Client: My target is ADP-ribose pyrophosphatase from Cytophagales, possibly just one domain of it: MEKQVEVTVSAIIFNSKHEVLLCQSSKWNNQWVIPGGHVEYSEKLEDALKREVLEETGLNVRDISIASLQESIDSDSFHQPRHMLFIDYFCNTDEVDVQLNDEADRFEWVD

My starting nanobody is: DVQLVESGGGLVQPGGSLRLSCAASESIFYSNLMAWYRQGPGEQRELVAVILAADLKKYADSVKGRFTISRDNAKNMVYLLMSNLRPEDTAVYYCNRGGETPWGQGTQVTVSS

Folding the sequences together gives this model.
């Protein structure tokens, strides 16, 4: 298998009250996360963010700006090595109705 | 696999302070979200504090003004500074980084006179 650098995008979504959306999934041991996922081949970063947010929450976002870029390189010789980039974005939504897909069971707007 | 180890708990009197620490066994991060949770006896685990990118911090209403989350990325550490502790803060405290990271053993905080 060819080794590849994987890129993920994640959204810090603000509503009009400046609250941030967090999602929780029982599939992930009831951990709270922000929406996001992998960037697909031939996909622009911001298009991936909009796609993942819409798929996972039903929300359309605007005012997308980079919040952070983190790199992780796991070279453990006993595990499959992974090289990952994690890009977090700030963004806003004017919508109030969250429609979760199967990635999460609960959501909360956190003040 | 990455494991998170909580420490710094103990027995403290009401009004006291404690600083909890969260260390990763390996330096792999899946997201920029780091959080502290707590679980009292017979209760579900509840979110206490979260720290996001650009040092954005959010807190449960019950701890606002008393608890402070912080992180030291160079040391791969997250902290929870707890001040003005109350008996209702008694719980096992857990940290987590989101994704597939398993829950650690937690660290017990007991607030009693």
């Amino acid at each position: 298998m060819e080794k590849q650098v994987e890129v993920t995008v994640s959204a810090i979504i603000f509503n009009s009250k400046h609250e941030v959306l967090l999602c929780q999934s029982s599939k992930w041991n009831n951990q709270w996360v922000i929406p996001g996922g992998h960037v697909e081949y031939s996909e622009k970063l911001e298009d991936a963010l909009k796609r993942e947010v819409l798929e996972e929450t039903g929300l359309n976002v605007r005012d997308i700006s980079i919040a952070s870029l983190q790199e992780s390189i796991d070279s453990d010789s006993f595990h499959q090595p992974r090289h990952m980039l994690f890009i977090d974005y700030f963004c806003n939504t004017d919508e109030v109705d969250v429609q979760l897909n199967d990635e999460a069971d609960r959501f909360e707007w956190v003040d | 696999d990455v494991q998170l180890v909580e420490s710094g708990g103990g027995l403290v009197q009401p009004g006291g302070s404690l600083r909890l620490s969260c260390a990763a066994s390996e330096s792999i991060f899946y997201s920029n979200l780091m959080a502290w949770y707590r679980q009292g006896p017979g209760e579900q685990r509840e979110l206490v504090a979260v720290i996001l990118a650009a040092d954005l911090k959010k807190y449960a209403d019950s701890v606002k003004g008393r608890f402070t989350i912080s992180r030291d990325n160079a040391k791969n550490m997250v902290y929870l500074l707890m001040s003005n502790l109350r008996p209702e803060d008694t719980a096992v405290y857990y940290c987590n980084r989101g994704g597939e990271t398993p829950w650690g053993q937690g660290t017990q905080v007991t607030v009693s006179s």

How does it sit?

Consultant: Every structure and outcome here is a computed prediction, with no laboratory measurement behind it. Numbering runs sequentially along each chain, without an antibody scheme.

The nanobody lies mostly against target strands. In CDR1, Tyr30 rests on target Phe86, Asn32 hydrogen-bonds to target Ser68 and Asp88, and Leu33 meets target Val33. In CDR2, Val50, Leu52 and Leu56 cover the target's hydrophobic Leu22, Ile12 and Phe14. Framework Tyr37 and Leu47 lie against target Trp32, while CDR3 reaches target Trp28 and Gln31.

Client: By your best estimate, does p.Ser31Asn+p.Val50Thr strengthen, weaken or preserve binding?

Consultant: Weakens it greatly, by this estimate. Binder Ser31 only grazes target Gln70, while Val50 rests on target Leu22. The candidate has no reliable pose. Threonine may put a hydroxyl where hydrocarbon fits better, but neither substitution is isolated.

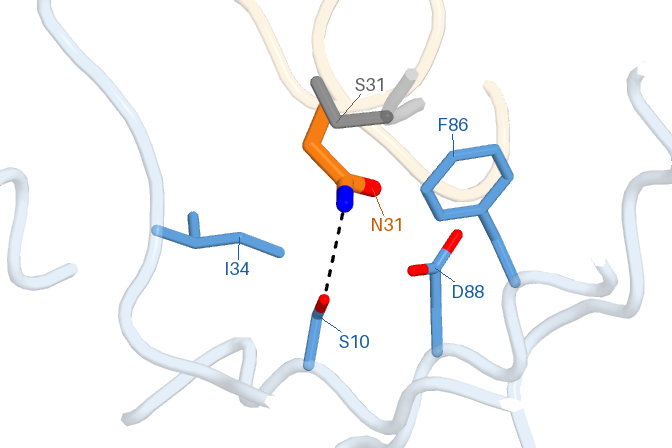
The p.Ser31Asn site, with the old side chain gray, the new one orange, and target Ser10, Ile34, Phe86 and Asp88 blue. These views use one predicted model apiece and draw its polar contacts as dashes; the description keeps to bonds found in a majority of the models.

Client: Sort p.Leu33Tyr into one of three bins: stronger binder, weaker binder or no change.

Consultant: Weaker binder, as predicted. Leucine contacts target Val33, whereas tyrosine meets target Leu22 and the nanobody sits differently. The larger ring may not fit the original arrangement.

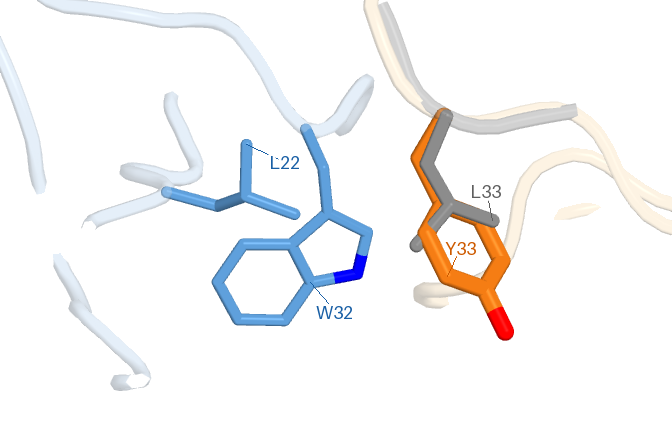
The p.Leu33Tyr site with target Leu22 and Trp32, the old binder overlaid on the new pose.

Client: Is p.Asn96Lys likely to strengthen binding?

Consultant: No, it is predicted to weaken it sharply. Asn96 in CDR3 lies against target Gln31, and with lysine no convincing placement emerges. A long, charged side chain may be hard to accommodate there.

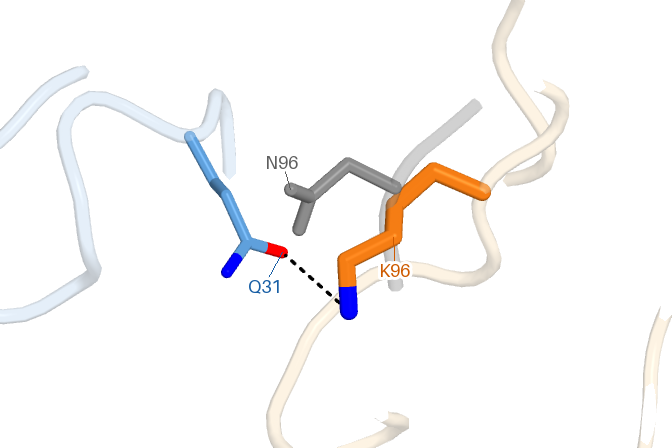
The p.Asn96Lys site with target Gln31.

Client: True or false: compared with the working design, p.Glu100Tyr changes binding very little.

Consultant: True, as modelled. Either side chain at this CDR3 position leans on target Trp28. Binder Ala53 adds a contact with target Asp88 without evident benefit, so the starting nanobody remains the working design.

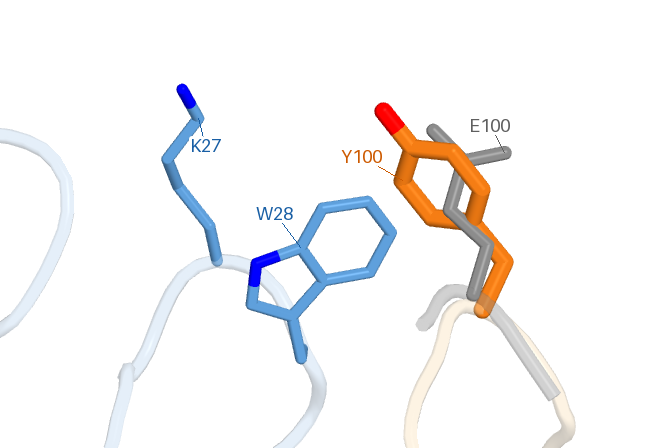
The p.Glu100Tyr site with target Lys27 and Trp28.

Client: Would you estimate that p.Pro102Val strengthens, weakens or preserves binding?

Consultant: Preserves it, by this estimate. Pro102 in CDR3 has no consistent partner, and valine merely brushes target Asn29. Binder Glu100 leaves target Trp28, and Trp103 loses its hydrogen bond to the target's Asn29 backbone, apparently at little cost. Proline stays.

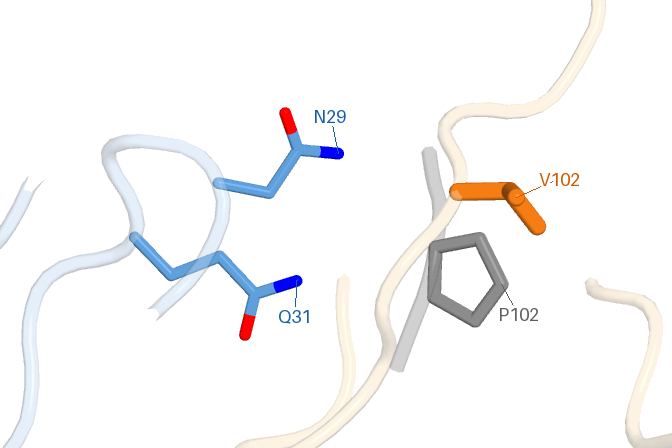
The p.Pro102Val site with target Asn29 and Gln31.

Client: Which bin takes p.Glu100Lys: stronger, weaker or no change?

Consultant: A much weaker binder, in the prediction. Glutamate rests on target Trp28, but the lysine candidate cannot be placed with confidence. Since tyrosine is tolerated, the negative charge seems dispensable. Adding a positive charge near target Lys27 may be the trouble.

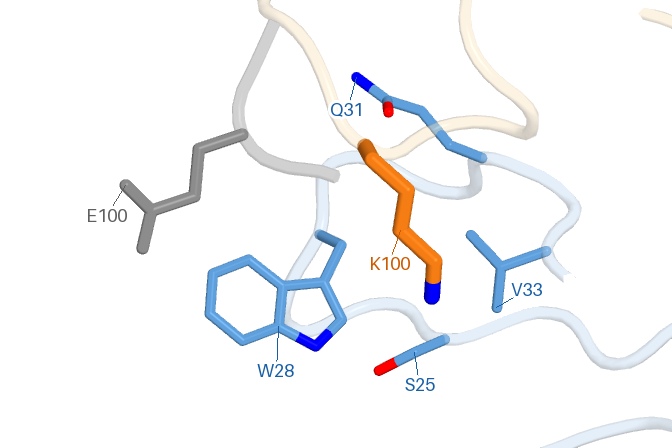
The p.Glu100Lys variant overlaid on the earlier pose, with target Ser25, Trp28, Gln31 and Val33.

Client: Is p.Asn32Glu+p.Ala54His likely to strengthen binding?

Consultant: No, expect it to weaken greatly. Binder Asn32 hydrogen-bonds to target Ser68 and Asp88, and Ala54 in CDR2 just reaches target Phe90. The candidate lacks a dependable pose. Glutamate could repel target Asp88, though histidine may share the blame.

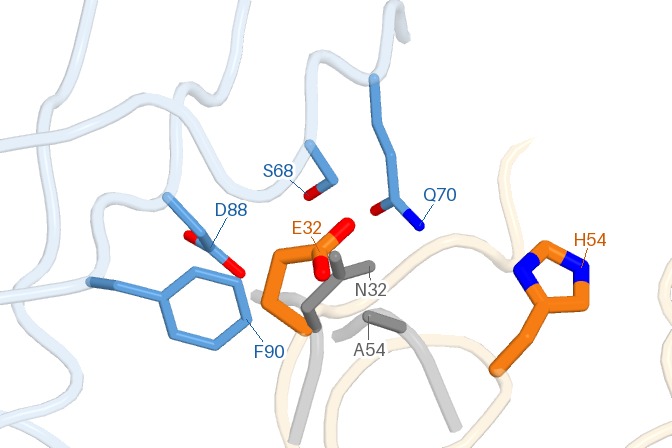
The p.Asn32Glu+p.Ala54His variant overlaid on the earlier pose, with target Ser68, Gln70, Asp88 and Phe90.

Client: True or false: p.Tyr30Phe makes very little difference to binding.

Consultant: True, by prediction. Without its hydroxyl, the ring leaves target Phe86 and only skims target Gln70, while binder Asn32 loses its hydrogen bond to target Asp88. The contacts don't explain why this costs so little. Tyrosine stays.

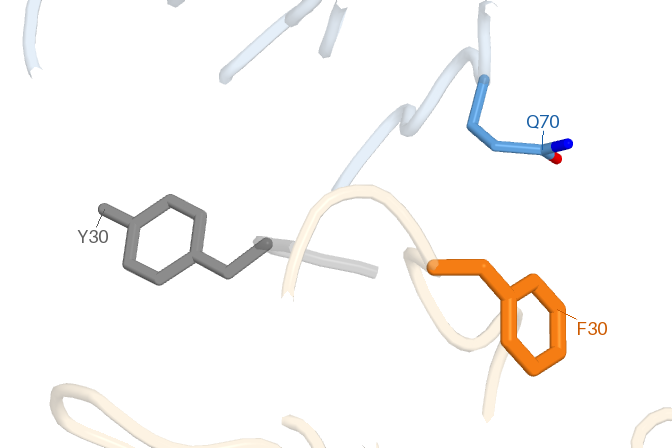
The p.Tyr30Phe site with target Gln70, the old binder overlaid on the new pose.

Client: What is your estimate for p.Gly99Pro: does it strengthen, weaken or preserve binding?

Consultant: Strengthens, by this estimate. Glycine in CDR3 makes a backbone hydrogen bond to target Gln31. Proline instead sets its ring against target Trp28 and Val33, and binder Ala53 gains contact with target Asp88. Nonpolar packing and a stiffer loop plausibly outweigh the lost bond. This becomes the working design.

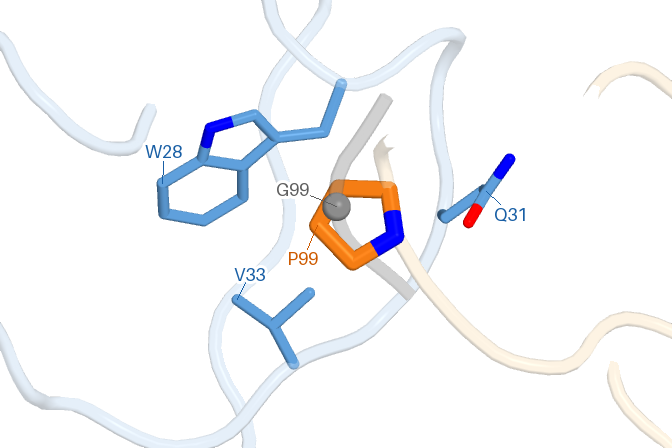
The p.Gly99Pro site with target Trp28, Gln31 and Val33.

Client: Sort p.Asn32Pro: stronger binder, weaker binder or no change.

Consultant: Stronger binder, as computed. In the working design, Asn32 now hydrogen-bonds to target Ser10 and touches target Ile34. Proline nestles against both and against target Phe86, while binder Leu33 adds target Trp32. This largely hydrophobic spot seems to suit a compact nonpolar ring. The substitution is carried forward.

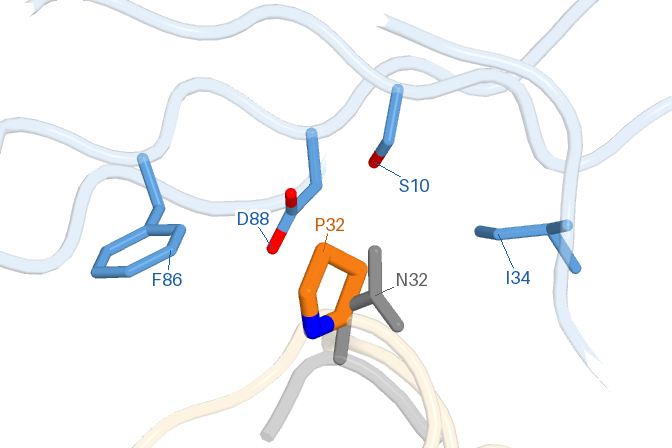
The p.Asn32Pro site with target Ser10, Ile34, Phe86 and Asp88.

Client: Is p.Leu56Met likely to strengthen binding?

Consultant: No, it is predicted to be neutral. Leucine touches target Phe14, and flexible methionine also reaches target Ile12 and Phe90. Binder Trp103 gains packing with target Asn29, but Ala54 loses target Phe90, so the changes may cancel. Leucine stays.

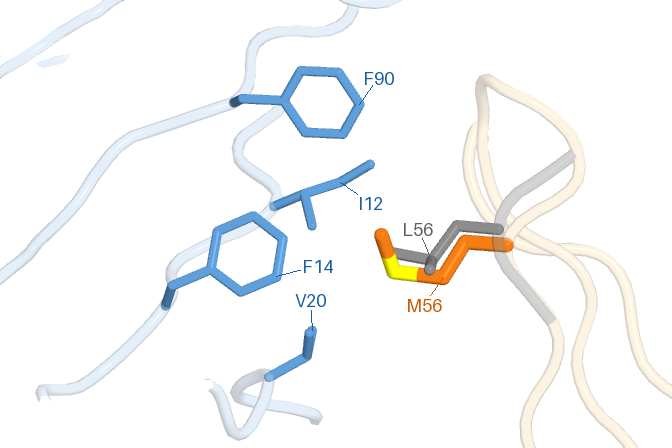
The p.Leu56Met site with target Ile12, Phe14, Val20 and Phe90.

Client: True or false: against the working design, p.Leu52Val changes binding very little.

Consultant: False; predicted binding deteriorates severely. Both residues contact target Ile12 and Ile34, but other contacts shift. Binder Leu56 trades target Phe14 for Val20, Ala54 leaves target Phe90, and Trp103 lies against target Asn29 without its hydrogen bond. Shorter, beta-branched valine may keep its partners only by displacing the loop.

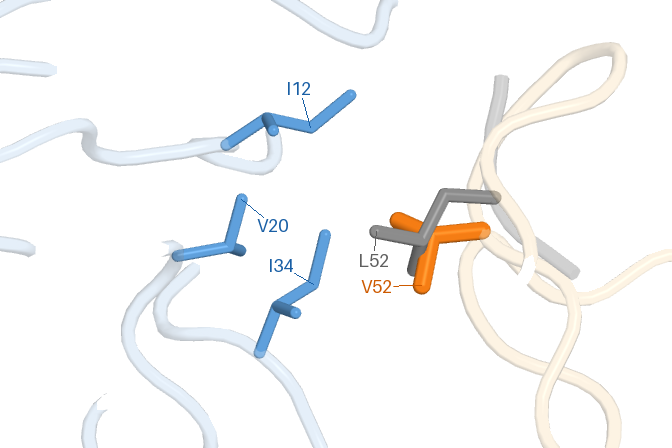
The p.Leu52Val site with target Ile12, Val20 and Ile34.

Client: Does p.Tyr30Trp+p.Leu33Pro strengthen, weaken or preserve binding, in your estimation?

Consultant: Weakens it greatly, by this estimate. Binder Tyr30 now lies on target Gln70 and Phe86 and hydrogen-bonds to target Asp88, whereas tryptophan scarcely reaches Gln70. Proline exchanges leucine's contacts with target Trp32 and Val33 for Ile34. Binder Ser31 gains target Gln70, but Ile28 loses target Ser72 and Asp74, and Pro32 loses target Ser10. CDR1 appears unsettled, and either substitution could be responsible.

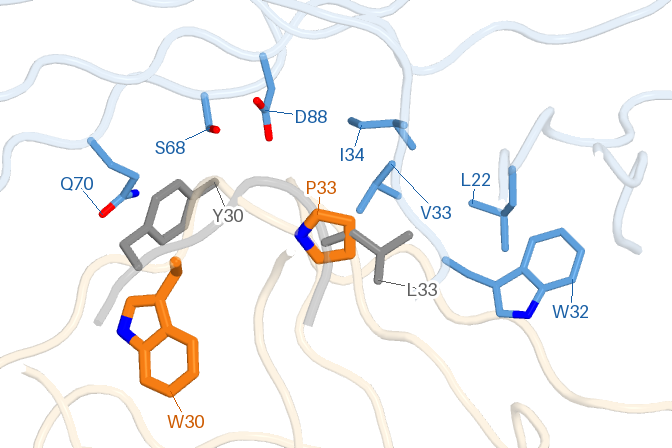
The p.Tyr30Trp+p.Leu33Pro sites with target residues including Trp32, Val33, Ile34, Gln70 and Asp88.

Client: Where does p.Ala54Gln+p.Asn96Gln belong: stronger, weaker or no change?

Consultant: Stronger binder, as modelled. Binder Gln54 keeps alanine's contact with target Phe90, adds target Ala67 and hydrogen-bonds to its backbone. Gln96 stays against target Gln31 but bonds to the target's Trp32 backbone instead. Binder Trp103 gains packing with target Asn29, while Ile28 loses packing with target Ser72 and Gly98 its bond to target Gln31. Longer neutral side chains may help by reaching backbone groups, though neither earns separate credit. Both join the working design.

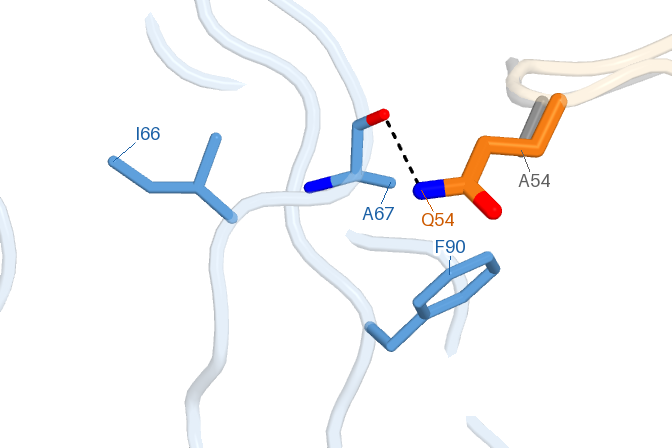
The p.Ala54Gln site with target Ile66, Ala67 and Phe90.

Client: Is p.Ile28Tyr+p.Pro99Ser likely to strengthen binding?

Consultant: No, it is expected to weaken it. In CDR1, tyrosine replaces Ile28's backbone hydrogen bond to target Ser72 with packing. Serine gives up target Trp28 and Val33 for the backbone bond to target Gln31 seen with glycine. Binder Ala53 and Gln54 lose interactions at target Ala67 and Phe90, although Pro32 gains target Asp88 and Lys58 bonds to the target's Asp111 backbone. Losing proline plausibly hurts, given its earlier benefit, but tyrosine's part is unresolved.

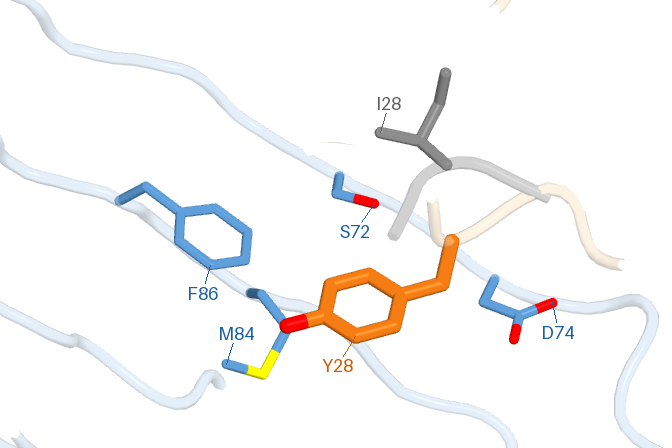
The p.Ile28Tyr site with target Ser72, Asp74, Met84 and Phe86, the old binder overlaid on the new pose.

Client: True or false: p.Leu52Phe changes binding very little.

Consultant: True, as computed. Phenylalanine retains target Ile12 and Ile34 and adds Val20 and Leu22, while binder Phe29 picks up target Ser72, Arg82 and Met84. There seems to be room for the ring, but why the extra contacts bring no gain is unclear. Leucine stays.

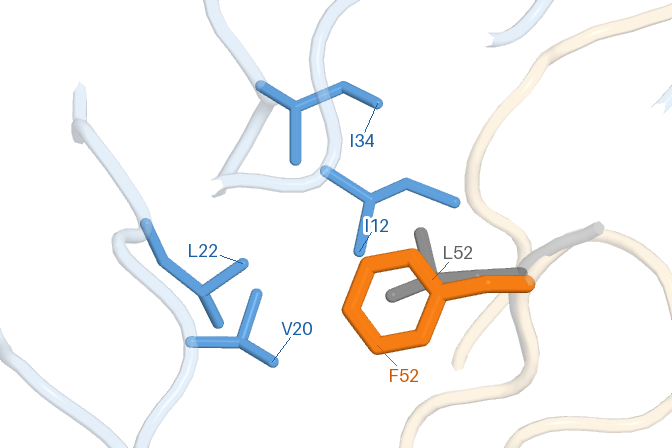
The p.Leu52Phe site with target Ile12, Val20, Leu22 and Ile34.

Client: Which design comes out best overall?

Consultant: The one carrying p.Asn32Pro+p.Ala54Gln+p.Asn96Gln+p.Gly99Pro. It is predicted to bind far better than the start, with a confidently modelled interface. Its sequence is: DVQLVESGGGLVQPGGSLRLSCAASESIFYSPLMAWYRQGPGEQRELVAVILAQDLKKYADSVKGRFTISRDNAKNMVYLLMSNLRPEDTAVYYCQRGPETPWGQGTQVTVSS

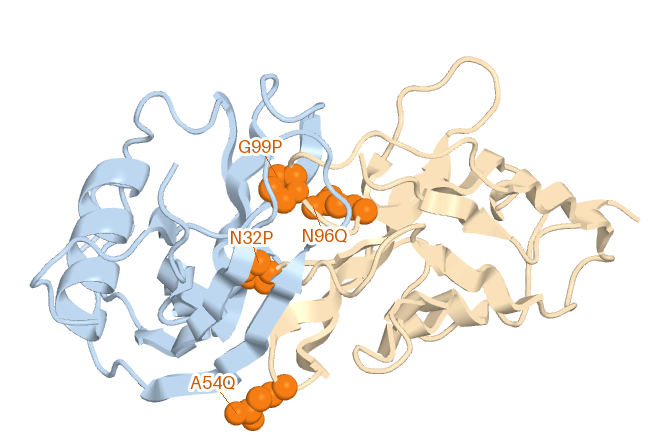
The whole final complex, with the target pale blue, the binder pale orange and side chains that differ from the start as orange spheres.

Client: What does this target want from a binder?

Consultant: The predictions favor nonpolar packing edged with hydrogen bonds to the target's backbone. They prefer proline at binder position 32, against target Ile34 and Phe86, and at 99, against target Trp28 and Val33. Glutamines at binder 54 and 96 are favored as a pair. Binder 52 seems to need a hydrophobic side chain with at least leucine's reach, 56 accepts leucine or methionine, and 30 accepts tyrosine or, in the starting design, phenylalanine. Binder Leu33 joins framework Tyr37 and Leu47 around target Trp32, though those framework positions are untested.

The predictions argue against lysine at binder 96 or 100, valine at 52 and tyrosine at 33. Glutamate at 32, threonine at 50, tryptophan at 30, proline at 33 and serine at 99 are also suspect, but each appears only alongside another substitution.